Engineer: The target is endonuclease III from Methanomicrobiales: MDKGVYCLIFQNRARTIRIGQLGTREFAAGWHLYVGSARGSGGLARAERHIRLFFKRDRPPRWHVDYLLLDPGFSLRAIAASPTTRDLECDLARALGGASVPGFGCSDCSCPSHLFFRPEEPAAAVMAGFLAVGLHARITTIKNEHDNVRI

The starting minibinder is: MLKEFIKDFVEFENMFEEILKSDGEKGKKLKAKIKAIPPDKLYAFFEFENKLDKLGIKVEDLQ

A model of the two together, with the target as the first chain:
Amino acid sequence: MDKGVYCLIFQNRARTIRIGQLGTREFAAGWHLYVGSARGSGGLARAERHIRLFFKRDRPPRWHVDYLLLDPGFSLRAIAASPTTRDLECDLARALGGASVPGFGCSDCSCPSHLFFRPEEPAAAVMAGFLAVGLHARITTIKNEHDNVRI
Amino acid sequence: MLKEFIKDFVEFENMFEEILKSDGEKGKKLKAKIKAIPPDKLYAFFEFENKLDKLGIKVEDLQ
């Protein structure tokens, strides 16, 4: 069974979004970092599912993060990921820290949030967070193929 | 220019090894150096790293 942790790096304009049963949340313009993990086909498999949903928009939202992936004011810019057998999702969330969206992505853990705000481009902060939990993240940039006809 | 980029990339990758081995202040100083890298350069390093991984080329094989 493969495991891993990842961080989705969103850039967004100011938005008000209803996040399922979490309710309505306001998101300042800037960047948002979502921390997740996966089992089964590897940590990257769930990250690839997020990329697919962002581009295909072919399913209704199920998870809190799906509401961001499907919102027109949020752009998925990059994904940081690292394979690991250690259960580090909450440790990574704590290592990133900072201003957060309470309750987001926390259905089965003690973390207060898995979604964090940054006013400036955050890739270096994300790398530092992975390093703090002993991981060397691989970061994949996400090209925006959605705006018009993709060439 | 490609040689200069590769040299900078190798230094960048070596910082990860040093951080993972280091305790205390050395590790904190190296993390601060990573945070100081301009975003454009940092993303170029990520793309190059991912290309090497796809090709099976290791960082130590860059001379």

Analyst: All structures and binding effects here are computed rather than measured, so they may be mistaken.

Engineer: Does asparagine in place of the binder's Pro39 bring about stronger binding than the starting design has?

Analyst: No, predicted binding weakens sharply. Pro39, in helix 3, rests against the target's Glu121, whereas the variant cannot be placed reliably on the target. A small polar side chain may be a poor substitute for the ring's packing surface.

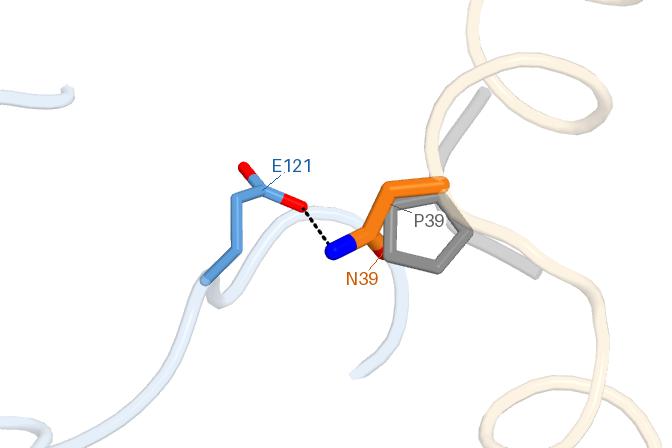
Asparagine in place of Pro39, with the old side chain gray, the new one orange and the target's Glu121 blue. Throughout, dashed lines are the polar contacts of just the one model drawn; only those that persist from model to model count as bonds in the text.

Engineer: Assume asparagine goes in place of the binder's Tyr43. Is binding predicted to drop?

Analyst: Yes, it is predicted to drop steeply. This helix 3 tyrosine lies against the target's Ala78, Glu121, Ala123 and Thr141, and hydrogen bonds to Glu121. With asparagine, no dependable binding arrangement emerges. It can form hydrogen bonds too, but probably lacks the reach and broad surface needed here.

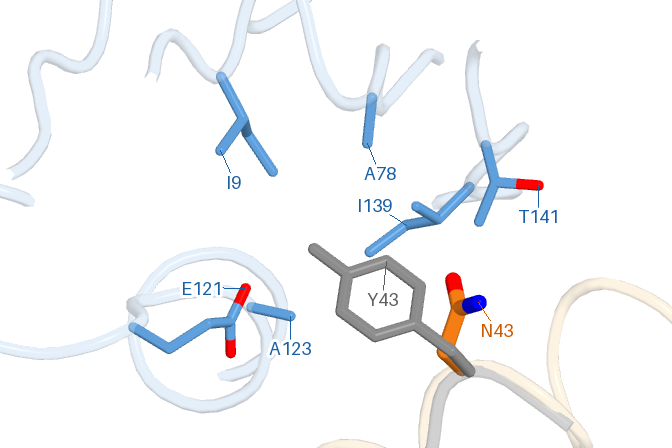
Asparagine in place of Tyr43, laid onto the parent's pose near the target's Ala78, Glu121, Ala123 and Thr141.

Engineer: Is asparagine in place of Lys35 likely to make the binder stickier?

Analyst: No, it is predicted to be less sticky. Lys35, in helix 2, touches the target's Ala124, and the variant's position on the target is uncertain. Lysine's long hydrocarbon stem may cover that alanine in a way a short amide cannot.

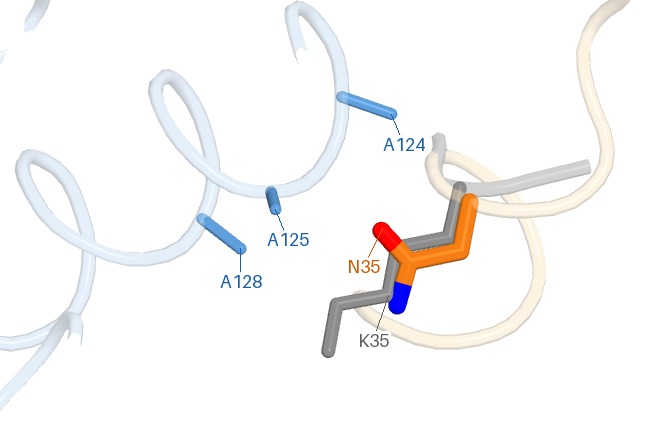
Asparagine in place of Lys35, with the target's Ala124, Ala125 and Ala128.

Engineer: Does binding survive alanine in place of the binder's Tyr43 intact?

Analyst: No, modelled binding weakens greatly, and no trustworthy pose is found. A methyl group cannot hydrogen bond to the target's Glu121, and presumably leaves most of the ring's space empty.

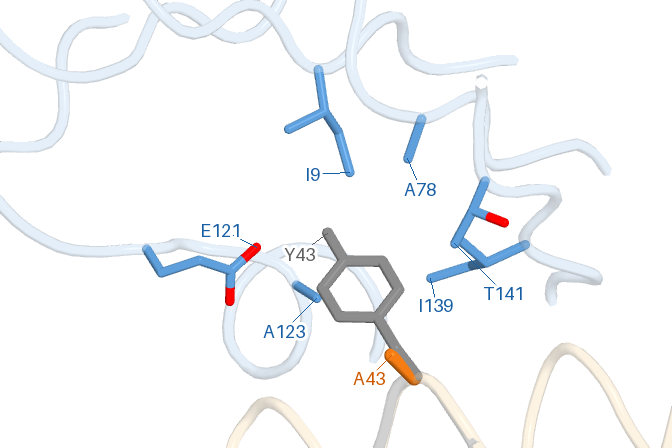
Alanine in place of Tyr43, laid onto the parent's pose near the target's Ala78, Glu121, Ala123 and Thr141.

Engineer: Does leucine in place of the binder's Phe16 weaken binding?

Analyst: No, it strengthens predicted binding greatly, and this variant becomes the parent. Phe16, in helix 1, meets the target's Met127, Leu131 and His136. Leucine keeps Leu131 and His136 but gives up Met127, while the binder's Leu20 gains the target's Leu135. The smaller, still hydrophobic side chain may let the helix settle more comfortably.

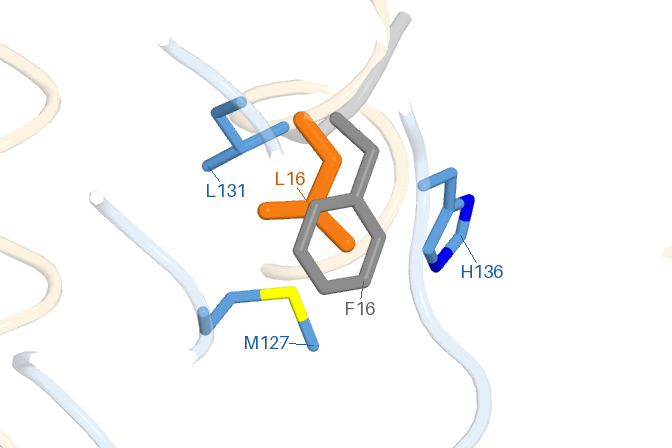
Leucine in place of Phe16, with the target's Met127, Leu131 and His136.

Engineer: Does valine in place of the binder's Leu20 strengthen or weaken the complex?

Analyst: It is predicted to weaken it severely. Leu20 reaches from helix 1 to the target's Leu131 and the loop residues Gly134 and Leu135. Valine only grazes Leu131, so it seems too short. The binder's Leu16 picks up the target's Met127, apparently without making up the loss.

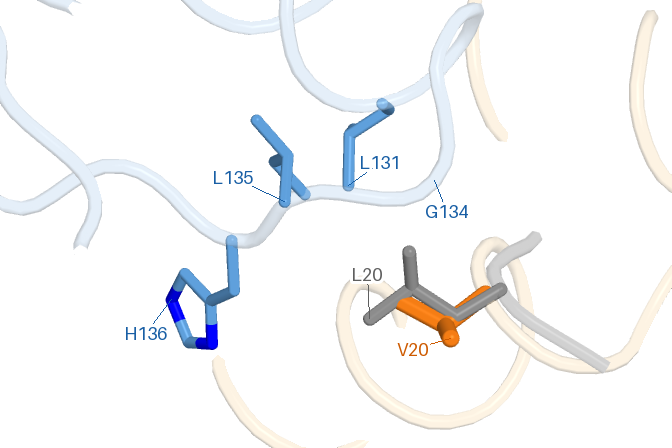
Valine in place of Leu20, with the target's Leu131, Gly134 and Leu135.

Engineer: Does valine in place of the binder's Tyr43 give stronger binding than the parent's?

Analyst: No, computed binding is far weaker. Tyrosine supplies broad packing and the hydrogen bond to the target's Glu121, while the valine variant has no convincing docked position. Hydrophobic character alone appears insufficient in a side chain this small.

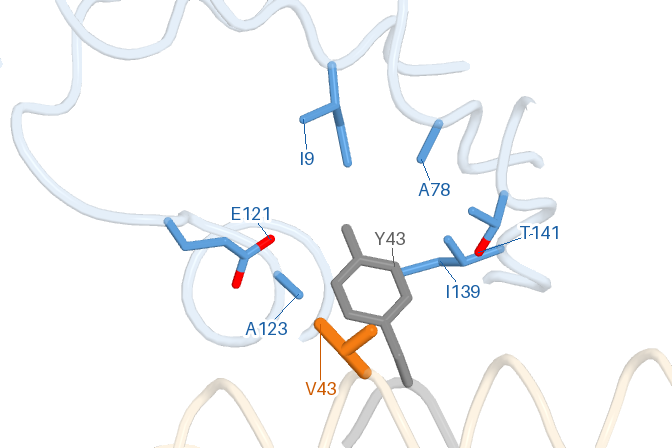
Valine in place of Tyr43, with the target's Ala78, Glu121, Ala123 and Thr141.

Engineer: Suppose tryptophan goes in place of the binder's Leu20. Is binding predicted to fall?

Analyst: Yes, it is predicted to fall a long way. Leucine fits against the target's Leu131, Gly134 and Leu135, but tryptophan leaves the pose unresolved. Taken with the valine result, this suggests a site with a narrow tolerance for size and shape.

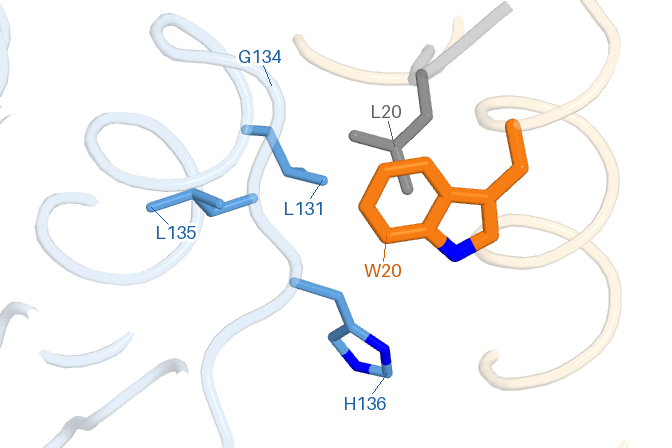
Tryptophan in place of Leu20, with the target's Leu131, Gly134 and Leu135.

Engineer: Is isoleucine in place of Lys31 likely to make the binder stickier?

Analyst: Yes, it is expected to be stickier, and the substitution is carried forward. Lys31, in helix 2, only brushes the target's Ala128, Leu131 and Ala132, and isoleucine just brushes Ala128. Those contacts don't explain the gain, though removing a charge beside a nonpolar patch may help.

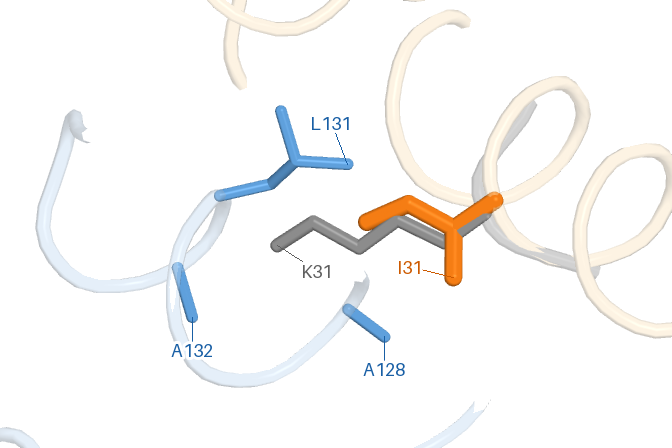
Isoleucine in place of Lys31, with the target's Ala128, Leu131 and Ala132.

Engineer: Does binding stay intact with methionine in place of the binder's Asn50?

Analyst: No, it is predicted to weaken greatly. Asn50, in helix 3, hydrogen bonds to the backbone of Ile139 in a target strand. Methionine loses that bond and merely skims the target's Ile139 and Thr140, and the binder's Glu49 stops packing against the target's Arg138. The binder's Ile31 and Lys35 gain contact with the target's Ala128, but the backbone bond probably matters more.

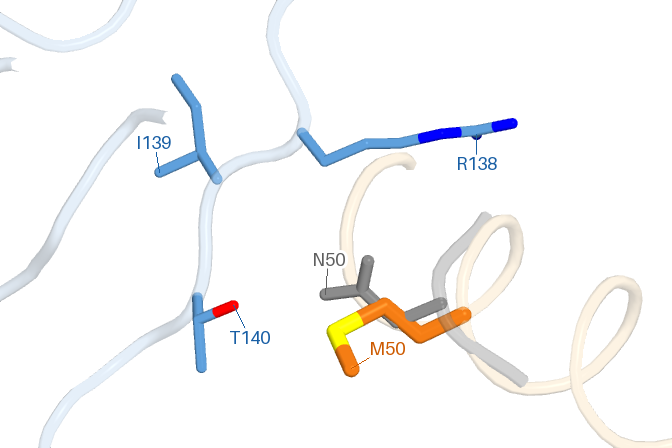
Methionine in place of Asn50, with the target's Arg138, Ile139 and Thr140.

Engineer: Does methionine in place of the binder's Ile34 weaken binding?

Analyst: No, it strengthens modelled binding, giving a new parent. Ile34, in helix 2, scarcely reaches the target's Ala124 and Met127. Methionine settles onto Met127, Ala128 and Leu131, likely because its longer, flexible chain can span the gap to that nonpolar helix face. The gain comes even though the binder's Leu16 loses the target's Leu131, and its Leu20 loses the target's Leu135.

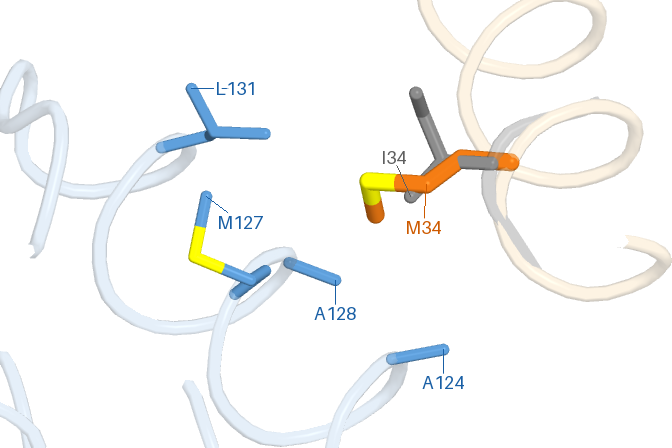
Methionine in place of Ile34, with the target's Ala124, Met127, Ala128 and Leu131.

Engineer: Does serine in place of the binder's Glu25 strengthen or weaken the complex?

Analyst: Neither, as predicted binding is about the same, so the parent stays. Neither residue makes lasting contact with the target from this helix 2 position. Elsewhere, the binder's Leu42 loses the target's Ala123, and its Glu49 loses a salt bridge to the target's Arg138, at no evident cost.

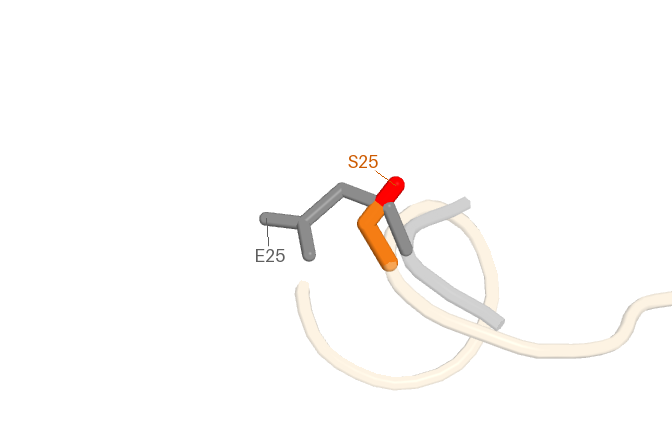
Serine in place of Glu25, with no target residue near enough to be drawn.

Engineer: Does tryptophan in place of the binder's Leu42 bring about stronger binding?

Analyst: No, computed binding is much weaker. Leu42, in helix 3, sits on the target's Ala123 and Ala124. Tryptophan keeps both and adds Met127, and the binder's Leu20 regains the target's Leu135. However, the binder's Phe46 loses its hold on Met127, so the bulky ring may be displacing a better-fitting neighbor.

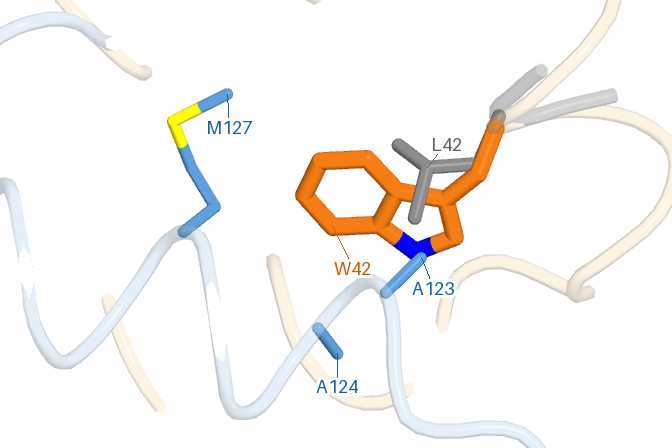
Tryptophan in place of Leu42, with the target's Ala123, Ala124 and Met127.

Engineer: Assume isoleucine goes in place of the binder's Phe46. Is binding predicted to drop?

Analyst: Yes, it is predicted to drop. Phe46, in helix 3, spans the target's Ala123, Met127 and Ile139, and isoleucine misses Ala123. The binder's Met34, Lys35 and Pro39 also lose the target's Leu131, Ala124 and Glu121, respectively, while its Phe12, Leu20 and Met34 gain the target's Met127, Leu135 and Ala124. Such scattered changes suggest that the aromatic ring helps seat the whole binder.

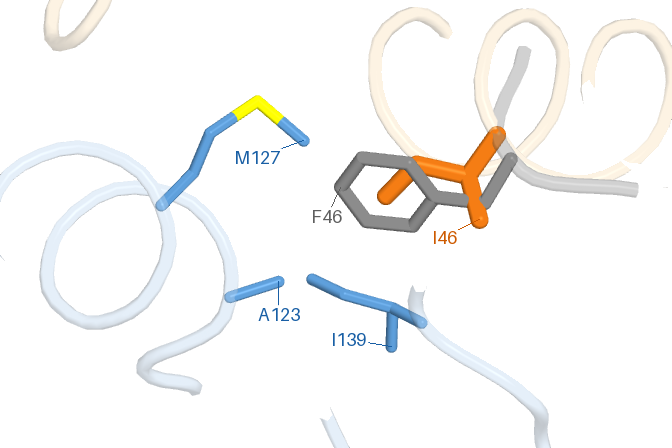
Isoleucine in place of Phe46, with the target's Ala123, Met127 and Ile139.

Engineer: Is histidine in place of Pro39 likely to make the binder stickier?

Analyst: No, predicted binding is about unchanged, and proline stays. Histidine leans on the target's Glu121 as proline does, although the binder's Leu16 loses the target's Met127 and its Glu49 loses the salt bridge to the target's Arg138. Proline itself thus seems dispensable, and perhaps either ring offers a surface that asparagine lacks.

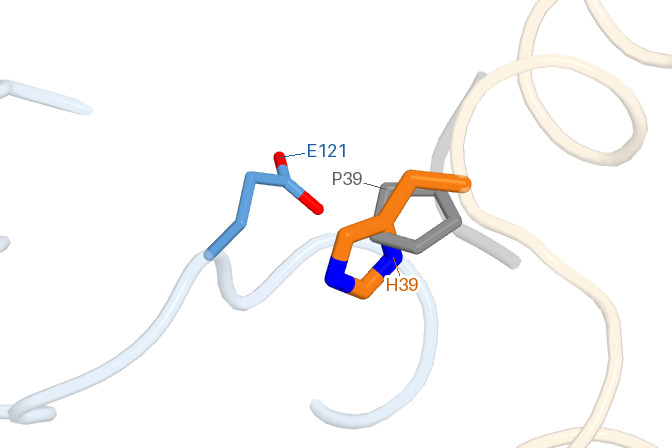
Histidine in place of Pro39, with the target's Glu121.

Engineer: In the current parent, does binding survive valine in place of Tyr43 intact?

Analyst: No, modelled binding weakens, though less steeply than in the earlier parent. Here tyrosine hydrogen bonds to the target's Glu121 and lies against it and Ala123, while valine only just reaches the target's Thr141. The binder's Leu16 and Pro39 also lose the target's Met127 and Glu121, respectively, and its Glu49 loses the salt bridge. Valine again seems too short.

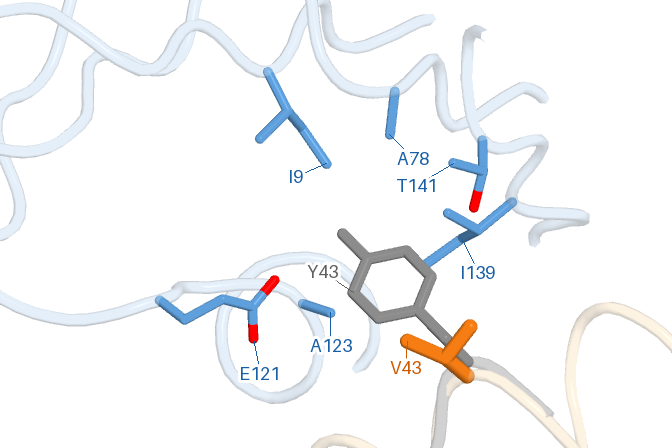
Valine in place of Tyr43, with the target's Glu121, Ala123 and Thr141.

Engineer: Which design ranks best overall?

Analyst: The one with leucine in place of Phe16, isoleucine in place of Lys31 and methionine in place of Ile34. It is predicted to bind far better than the start, and its interface is modelled with confidence.

Its sequence is: MLKEFIKDFVEFENMLEEILKSDGEKGKKLIAKMKAIPPDKLYAFFEFENKLDKLGIKVEDLQ

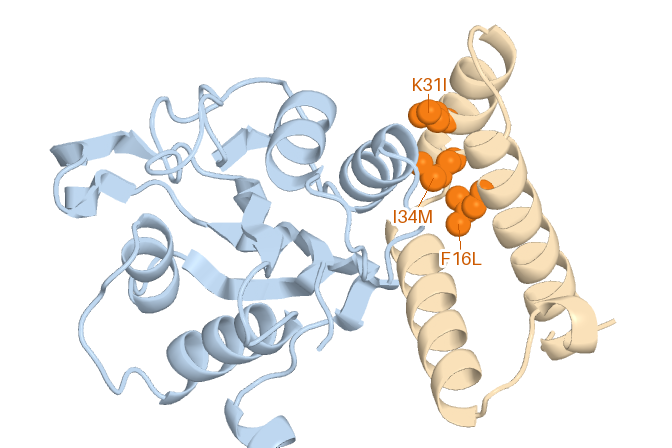
The final complex, with the target pale blue, the binder pale orange and the side chains that differ from the start as orange spheres.

Engineer: What does this target want from a binder?

Analyst: The predictions favor well-fitted hydrophobic side chains along the target helix from Ala123 to Leu131 and the loop after it. On the binder, that means leucine at 16, 20 and 42, methionine at 34, phenylalanine at 46 and the long chain of Lys35, with isoleucine preferred over lysine at the fringe position 31.

They also favor polar anchors: the binder's Tyr43 bonded to the target's Glu121, with proline or histidine nearby at 39, and its Asn50 bonded to the target's Ile139 backbone. The binder's Glu49 and Asp53 pair with the target's Arg138, though no variant substitutes them and the Glu49 salt bridge seems expendable.

The predictions argue against short side chains at binder positions 20, 35 and 43, tryptophan at 20 or 42, asparagine at 39, isoleucine at 46, and giving up the hydrogen bond at 50.